# Reshaping a minibinder against a DUF3347 protein

The target is a DUF3347 domain-containing protein from Spirochaetia.

Target sequence: MKTNRMNLSLLTISLSALLALTYCGDKSEEQPPEESNTNPVVTLDGTPAQNMITVMEMGVNALKNNSENPAAAAGELNSIMASYNITDIRDQARAAKEAGQGATDEEKNRFKALMEEYKTLATDVGGKDPAAFNAAHSEWSRLWSIN

Starting binder: SPEEEEAEKAVKALIKEVEEALKEGDNERAEKALNIAEEIVKEMMKSGDPIWYMIDLYVSQLRWALNRRRQ

Structure prediction before any mutation:
């Protein structure tokens, strides 16, 4: 029977080679420590401005490719936010700007165009199913903003 | 730029006020703070600095949240 213990299903983040906390005991699916993380935050090798552009392009594409499926768009945004440290990239770009090494005019224009496109797409996708989309969109928007 | 730093401080404080007002259901307070934040962001976007486009994204999301509460 499935599941005399299923209300305690272990949420396994399984990339830990550690397996260590592999469940030798009761096979209950208890939650592992979430921070045993071996899902790497992807390290981008461009300048901070280029990295901002790359990640924003991913956000735009997530909405473009899922314009008729707000839940899938939200899922892709969440995946991007889990894979890339947006606030770190943004902070690096700010530090580079303060050091006199900020974005070129072309990079600024590209990023602005991406932001405008993202806003338009998000309005459309969110309008189709706010309940499915708004949480991811709110967190995405917050991570790019000032803290 | 000192002007940009002042605008960032003002918008940051206004955003916090909007967030708190929305959490408390105080739509009038949220609207007043948001109107001011929107005006500052709109003016600062003229500088072309991408930071203001990023701030505008969040400010626009806060406007959306306020509009939904007023349905």
């Amino acid at each position: 029977m499935k599941t005399n213990r299923m209300n305690l299903s272990l949420l396994t983040i399984s990339l830990s080679a550690l397996l260590a906390l592999t469940y030798c005991g009761d096979k209950s699916e208890e939650q592992p420590p979430e921070e045993s993380n071996t899902n790497p935050v992807v390290t981008l090798d461009g300048t901070p401005a280029q990295n901002m552009i790359t990640v924003m392009e991913m956000g735009v594409n997530a909405l473009k490719n899922n314009s008729e499926n707000p839940a899938a768009a939200a899922g892709e945004l969440n995946s991007i936010m889990a894979s890339y440290n947006i606030t770190d990239i943004r902070d690096q770009a700010r530090a580079a700007k303060e050091a006199g090494q900020g974005a070129t005019d072309e990079e600024k224009n590209r990023f602005k165009a991406l932001m405008e496109e993202y806003k338009t797409l998000a309005t459309d996708v969110g309008g189709k199913d706010p309940a499915a989309f708004n949480a991811a969109h709110s967190e995405w928007s917050r991570l790019w903003s000032i803290n | 730029s000192p002007e940009e730093e002042e605008a960032e401080k003002a918008v940051k404080a206004l955003i916090k006020e909007v967030e708190e007002a929305l959490k408390e259901g105080d739509n009038e307070r949220a609207e007043k703070a948001l109107n001011i934040a929107e005006e500052i962001v709109k003016e600062m976007m003229k500088s072309g600095d991408p930071i203001w486009y990023m701030i505008d994204l969040y400010v626009s999301q806060l406007r959306w949240a306020l509009n939904r509460r007023r349905q």

Every structure and every effect on binding described here is computed, not measured.

## The pocket around target Phe111

Step 1 applies P50W+M54F+S60E to the starting binder's third helix. Pro50 rests on target Lys108 and Phe111, Met54 sits among target Met52, Arg90, Phe111, Met115 and Trp144, and Ser60 hydrogen-bonds to target Lys119. The change seems to hurt predicted binding badly, so the starting design remains the parent, the best so far on which each step builds. Trp50 reaches further across the target, Glu60 forms a salt bridge with target Lys119, and Phe54 loses target Met115. Two added aromatics may be too bulky for this pocket.

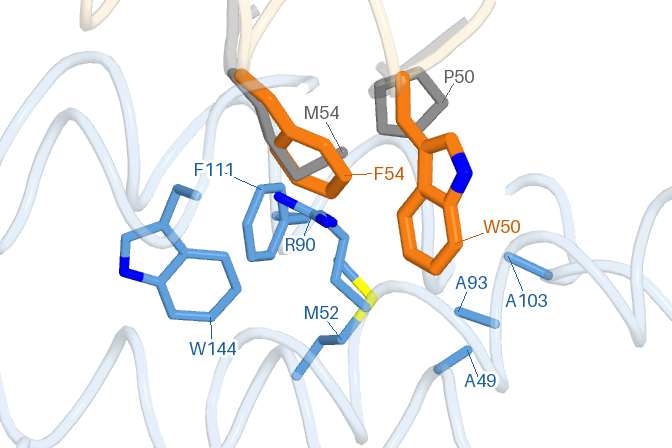
M54F+P50W beside target Met52, Phe111 and Trp144, with old side chains gray, new ones orange and target residues blue. The close-ups each come from a single predicted structure, whose polar contacts are dashed; the discussion ignores those that don't recur across predictions.

Step 2, D49R+M54W, replaces the same methionine along with Asp49, a loop residue salt-bridged to target Lys97. Put simply, the pair is predicted to make the binder stick far less tightly than the parent. No reliable bound arrangement emerges. Arginine may repel the lysine, and tryptophan may overfill the pocket.

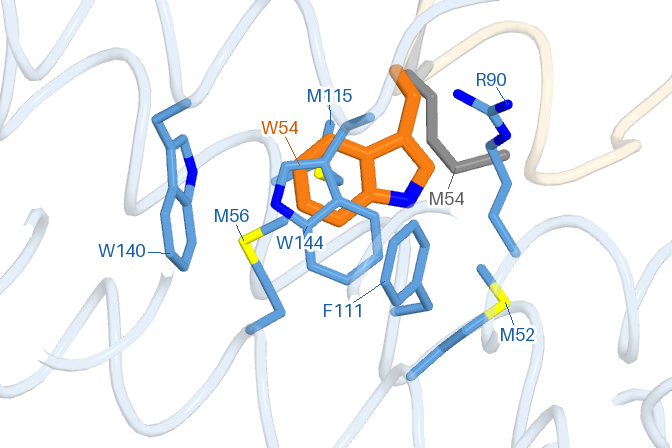
M54W overlaid on the parent's pose, near target Met52, Phe111 and Trp144.

## Along target residues 115 to 147

Step 3 is K12I+W64F. Lys12, in the binder's first helix, touches target Ile146 and Asn147 and hydrogen-bonds to the latter's backbone, while binder Trp64 grazes target Gly126, Gly127 and Asn134. The effect on predicted binding is negative. The binder shifts, with Ile12 keeping only target Ile146 and Phe64 settling on target Asn134. The lost hydrogen bond or the smaller ring could be responsible.

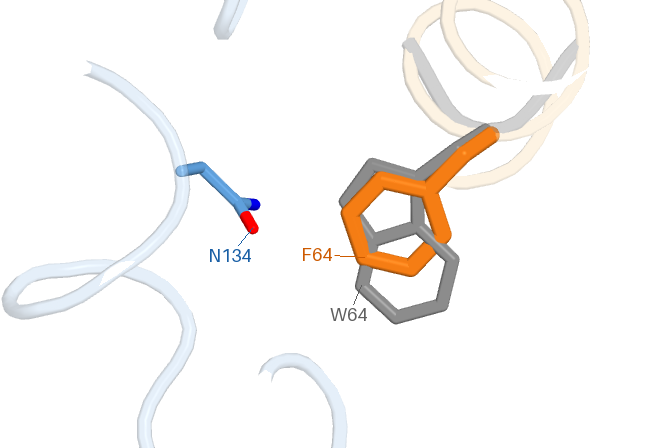
W64F beside target Asn134, with the parent overlaid on the new pose.

Step 4 tries E8P+L57F. Binder Glu8 forms a salt bridge with target Arg94, and Leu57 nestles against target Met115, Tyr118, Lys119 and Ser141. The change seems to do great harm to modelled binding, and the variant cannot be placed with confidence. Proline removes a charge and may distort the first helix, while phenylalanine may fit the leucine's site poorly.

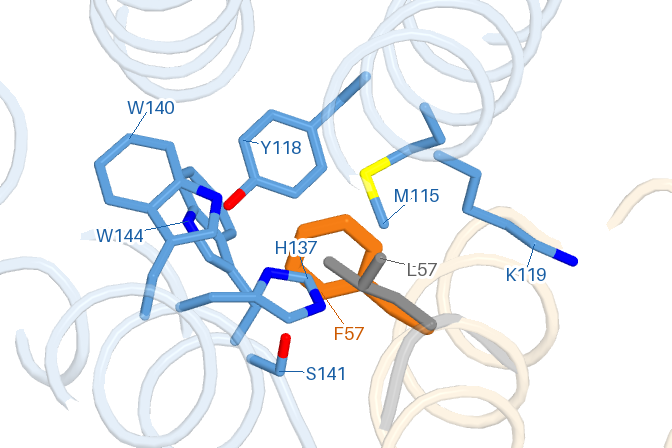
L57F overlaid on the parent's pose, near target Met115, Tyr118 and Ser141.

Step 5 introduces I51Y+Y58R. Binder Ile51 only brushes target Arg94 and Ile146, and Tyr58 lies on target Ser141, Arg142 and Ser145. This binder is predicted to stick far more tightly, and it becomes the parent. Tyr51 leans on target Arg94 and hydrogen-bonds to it. Arg58 keeps the old contacts and adds hydrogen bonds to both side chain and backbone of target Ser138. A long, flexible hydrogen-bond donor probably suits this serine-rich surface.

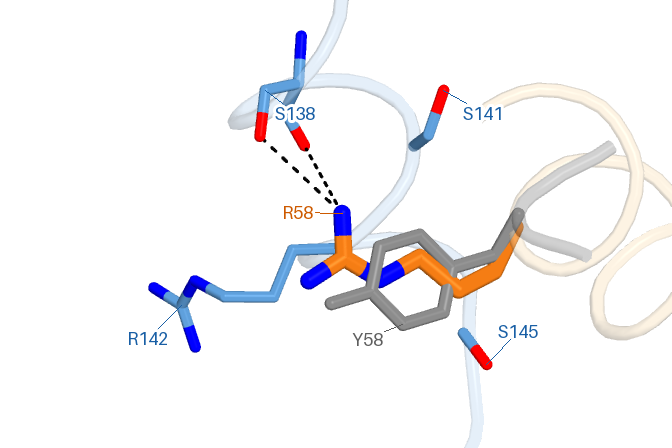
Y58R beside target Ser138, Ser141, Arg142 and Ser145.

## The pocket rim near target Lys108

Step 6 is P50M+R69Q. In the new parent, Pro50 touches target Met52, Lys108 and Phe111, while Arg69 has no lasting partner on the target. The computed effect on binding is about neutral, and the parent stays. Met50 meets the same residues as proline, and Gln69 remains free of the interface. The rim apparently accepts a flexible nonpolar chain.

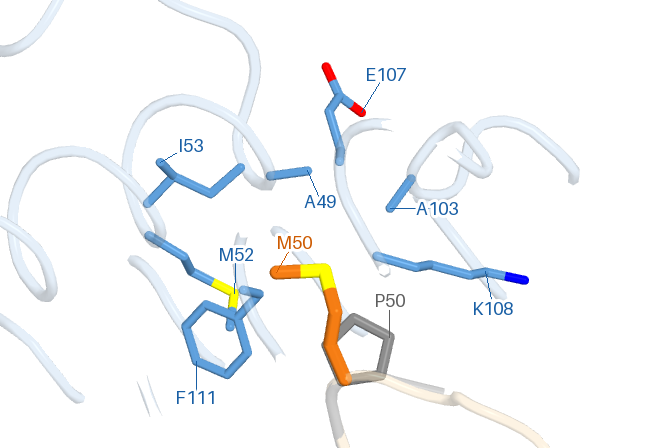
P50M beside target Met52, Lys108 and Phe111.

## Target Tyr118 and the nearby serines

Step 7 combines E8L+D56A+L57F. Binder Glu8 and Asp56 form salt bridges with target Arg94 and Lys119 respectively, and Leu57 now touches target Trp144 as well as its earlier partners. The change seems to weaken predicted binding sharply. With no trustworthy model of the complex, the loss of two acids cannot be separated from the added bulk at position 57.

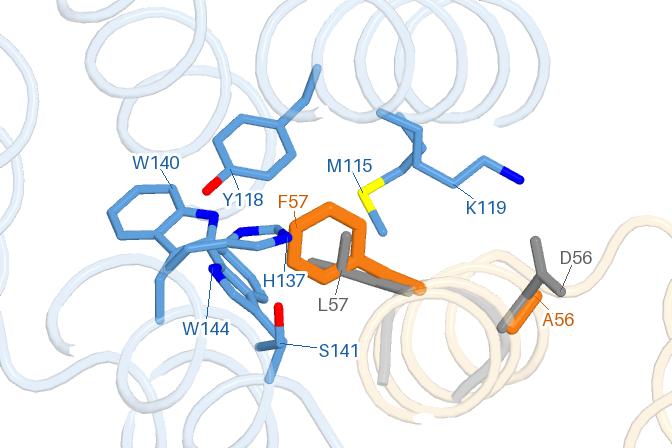
L57F+D56A overlaid on the parent's pose, near target Tyr118, Lys119 and Trp144.

Step 8, E8Y+L57A, again replaces the acid paired with target Arg94, this time shrinking the leucine beside target Tyr118. The binder is expected to hold on far less tightly, and its placement is uncertain. Alanine may leave a cavity where phenylalanine would crowd. However, each of these Leu57 variants also lacks binder Glu8, which could equally explain their results.

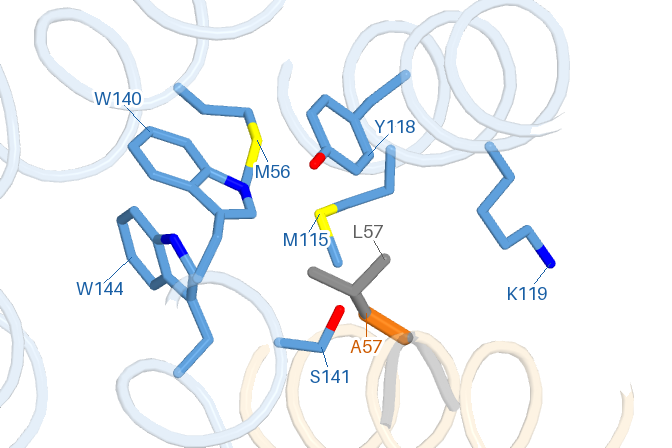
L57A overlaid on the parent's pose, near target Met115, Tyr118 and Trp144.

Step 9 makes Y53M+R58Y. Binder Tyr53 lies against target Phe111 and Lys112, and Arg58 hydrogen-bonds to target Ser138. The predicted effect is strongly negative. Met53 and Tyr58 preserve the packing, but the bonds to target Ser138 vanish. That loss is the likelier cause, even though binder Ser60 gains a hydrogen bond to target Lys119.

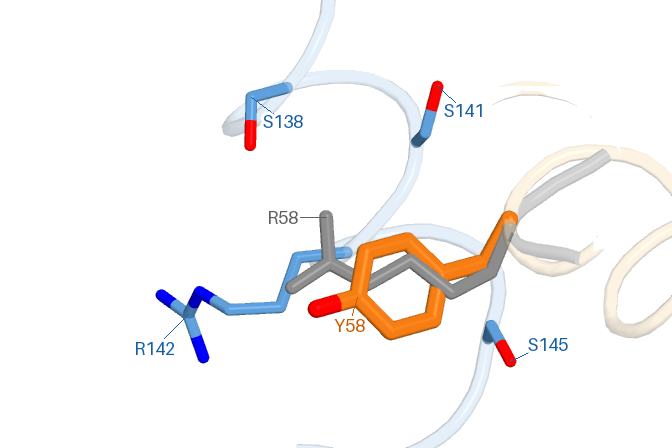
R58Y beside target Ser138, Ser141, Arg142 and Ser145.

Step 10 is K12R+I15L+R58P. In the parent, Lys12 touches target Ile146, Ile15 skims target Ser145, and Arg58 stretches along the target's serines. The change seems very damaging to computed binding, leaving no dependable picture of the complex. Proline cannot supply arginine's hydrogen bonds and probably disrupts the third helix, though the other substitutions may contribute.

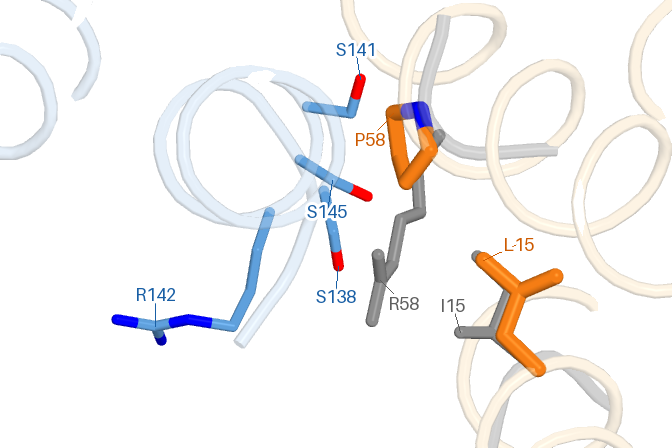
R58P+I15L overlaid on the parent's pose, near target Ser138 and Ser145.

Step 11, R58Y+R68Q, replaces two binder arginines, one bonded to target Ser138 and the other resting on target Pro130. The predicted result is a much looser grip. The binder shifts, Tyr58 makes no bond to target Ser138, and Gln68 finds no steady partner. Both returns to tyrosine point to the value of binder Arg58, although neither isolates it.

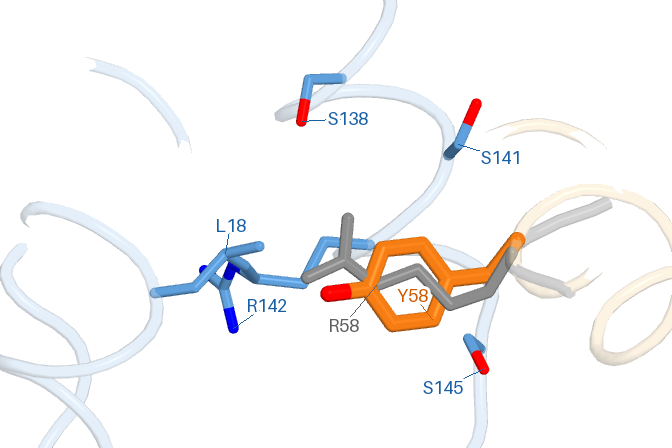
R58Y near target Ser138 and Arg142, with the parent overlaid on the new pose.

## Around target Trp144 and Ser141

Step 12 tries Y51I+M54T. Binder Tyr51 hydrogen-bonds to target Arg94, and Met54 contacts target Met52, Arg90, Phe111 and Trp144. The effect on predicted binding is positive, and this variant becomes the parent. In a shifted pose, Ile51 meets target Met52, Arg90, Ala93 and Arg94. Thr54 keeps target Phe111 and Trp144, hydrogen-bonding to the latter's backbone. The shorter side chain may let the helix reseat itself, with isoleucine taking over part of methionine's role.

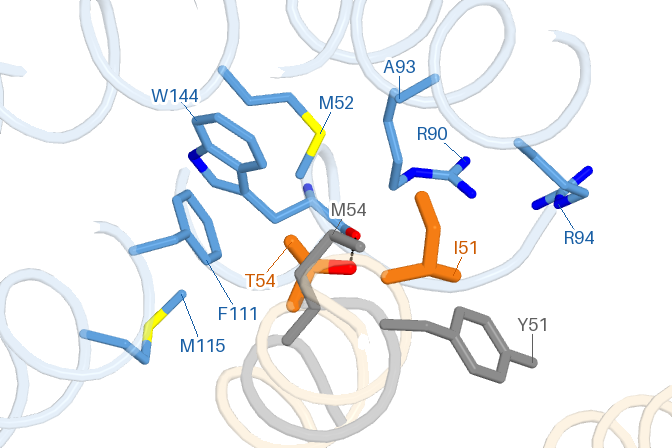
M54T+Y51I among target Met52, Arg90, Arg94, Phe111 and Trp144.

Step 13 is Y53Q+Q61D+R68K. Binder Tyr53 covers target Phe111, Lys112 and Met115, Gln61 meets target His137, Ser138 and Ser141, and Arg68 just reaches target Pro130 and Asn134. The change seems to do little to modelled binding and is not kept. Asp61 adds hydrogen bonds to both serines, but binder Arg58 loses its bond to the backbone of target Ser138. Gln53 gives up target Lys112, and Lys68 makes no lasting contact. Gains and losses plausibly cancel.

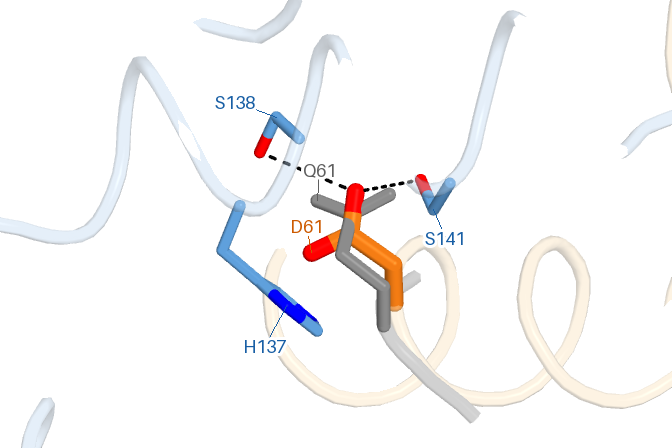
Q61D beside target His137, Ser138 and Ser141.

Step 14 introduces T54G+I55H+R69Q. Binder Thr54 sits on target Phe111 and Trp144, Ile55 touches target Ile146, and Arg69 has no regular contact. In short, the binder is predicted to stick more tightly, and all three substitutions carry forward. The pose shifts again, leaving Gly54 in only light contact and His55 hydrogen-bonded to target Ser145. The extra room and new bond may outweigh binder Lys12 moving near the likewise positive target Arg94.

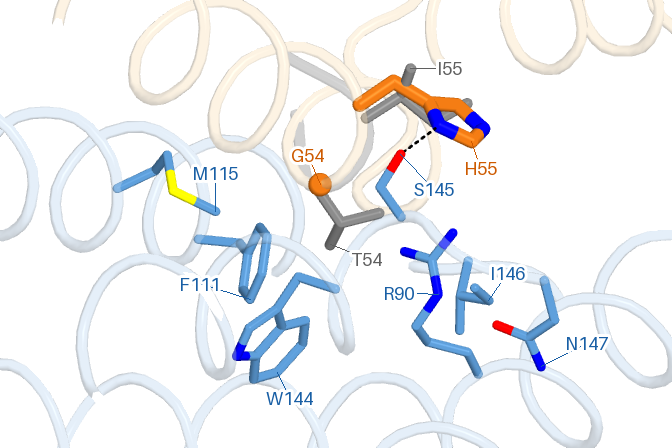
T54G+I55H near target Phe111, Trp144, Ser145 and Ile146.

## The edges of the interface

Step 15 makes D49G+D56N+W64R. Binder Asp49 and Asp56 form salt bridges with target Lys97 and Lys119 respectively, and Trp64 lies over target Gly126. The computed effect is strongly negative, with no convincing bound arrangement. Removing two acids and adding an arginine probably suits this lysine-rich surface poorly.

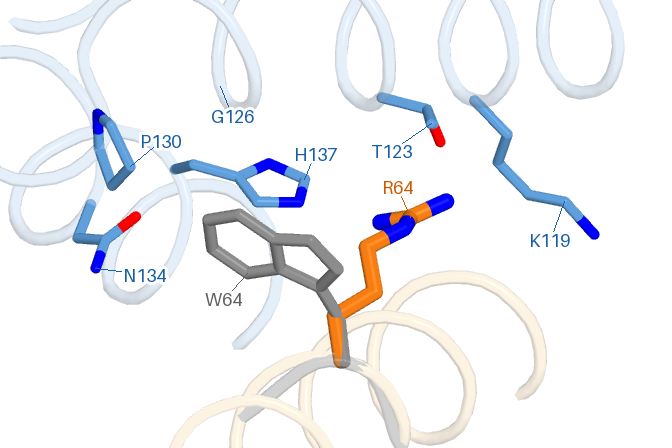
W64R overlaid on the parent's pose, near target Gly126, Pro130 and Asn134.

Step 16 is P50W+R68Y. Binder Pro50 touches target Met52, Ala103 and Phe111, and Arg68 rests on target Pro130. The change seems to hurt predicted binding greatly. Trp50 adds target Ala49, Glu107 and Lys108, Tyr68 keeps target Pro130, and the binder moves. The contacts alone do not explain the loss, but as in step 1, tryptophan may be too large for the rim.

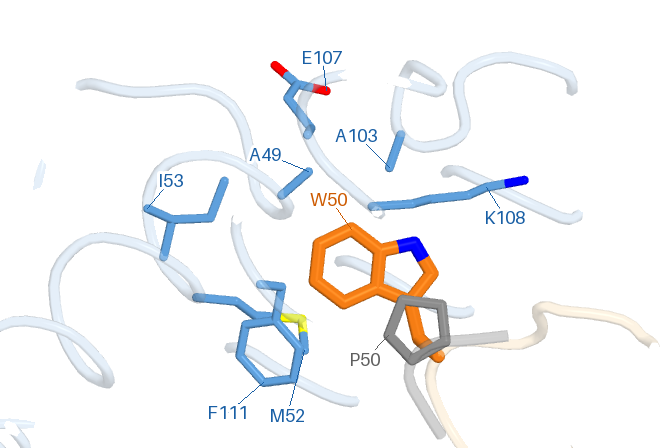
P50W near target Met52, Ala103 and Phe111, with the parent overlaid on the new pose.

## The whole interface

The best design comes from step 14. It differs from the start by M54G+I55H+Y58R+R69Q, has a confidently modelled interface, and is predicted to bind far better.

Final binder: SPEEEEAEKAVKALIKEVEEALKEGDNERAEKALNIAEEIVKEMMKSGDPIWYGHDLRVSQLRWALNRQRQ

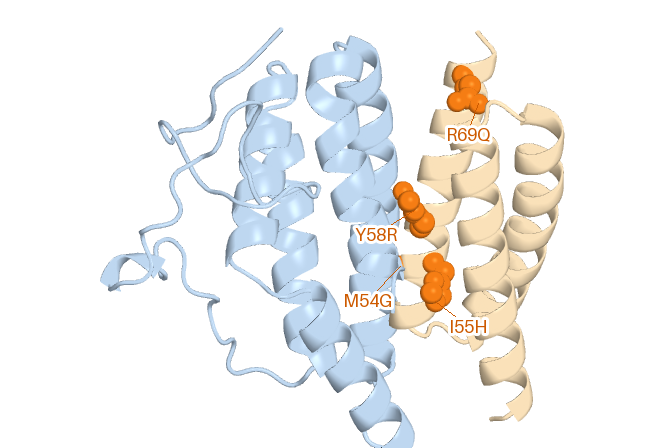
The final complex, with the target pale blue, the binder pale orange and side chains that differ from the start as orange spheres.

The predictions favor a binder whose third helix carries most of the interface. The best-supported choice is arginine at position 58, donating hydrogen bonds to target Ser138. Moderately sized nonpolar residues, binder Pro50, Ile51 and Leu57, provide packing alongside Tyr53. A small residue at 54 and histidine at 55, bonded to target Ser145, are favored in combination. Around this core, binder acids match the target's positive charges: Glu4 and Asp49 with target Lys97, Glu8 with target Arg94, and Asp56 with target Lys119.

The predictions disfavor removing the binder's acids at 8, 49 and 56, and placing tryptophan at 50, aromatics at 54, phenylalanine or alanine at 57, tyrosine at 58, or proline in mid-helix. Because every step changes several residues, each of these preferences is an inference from combinations.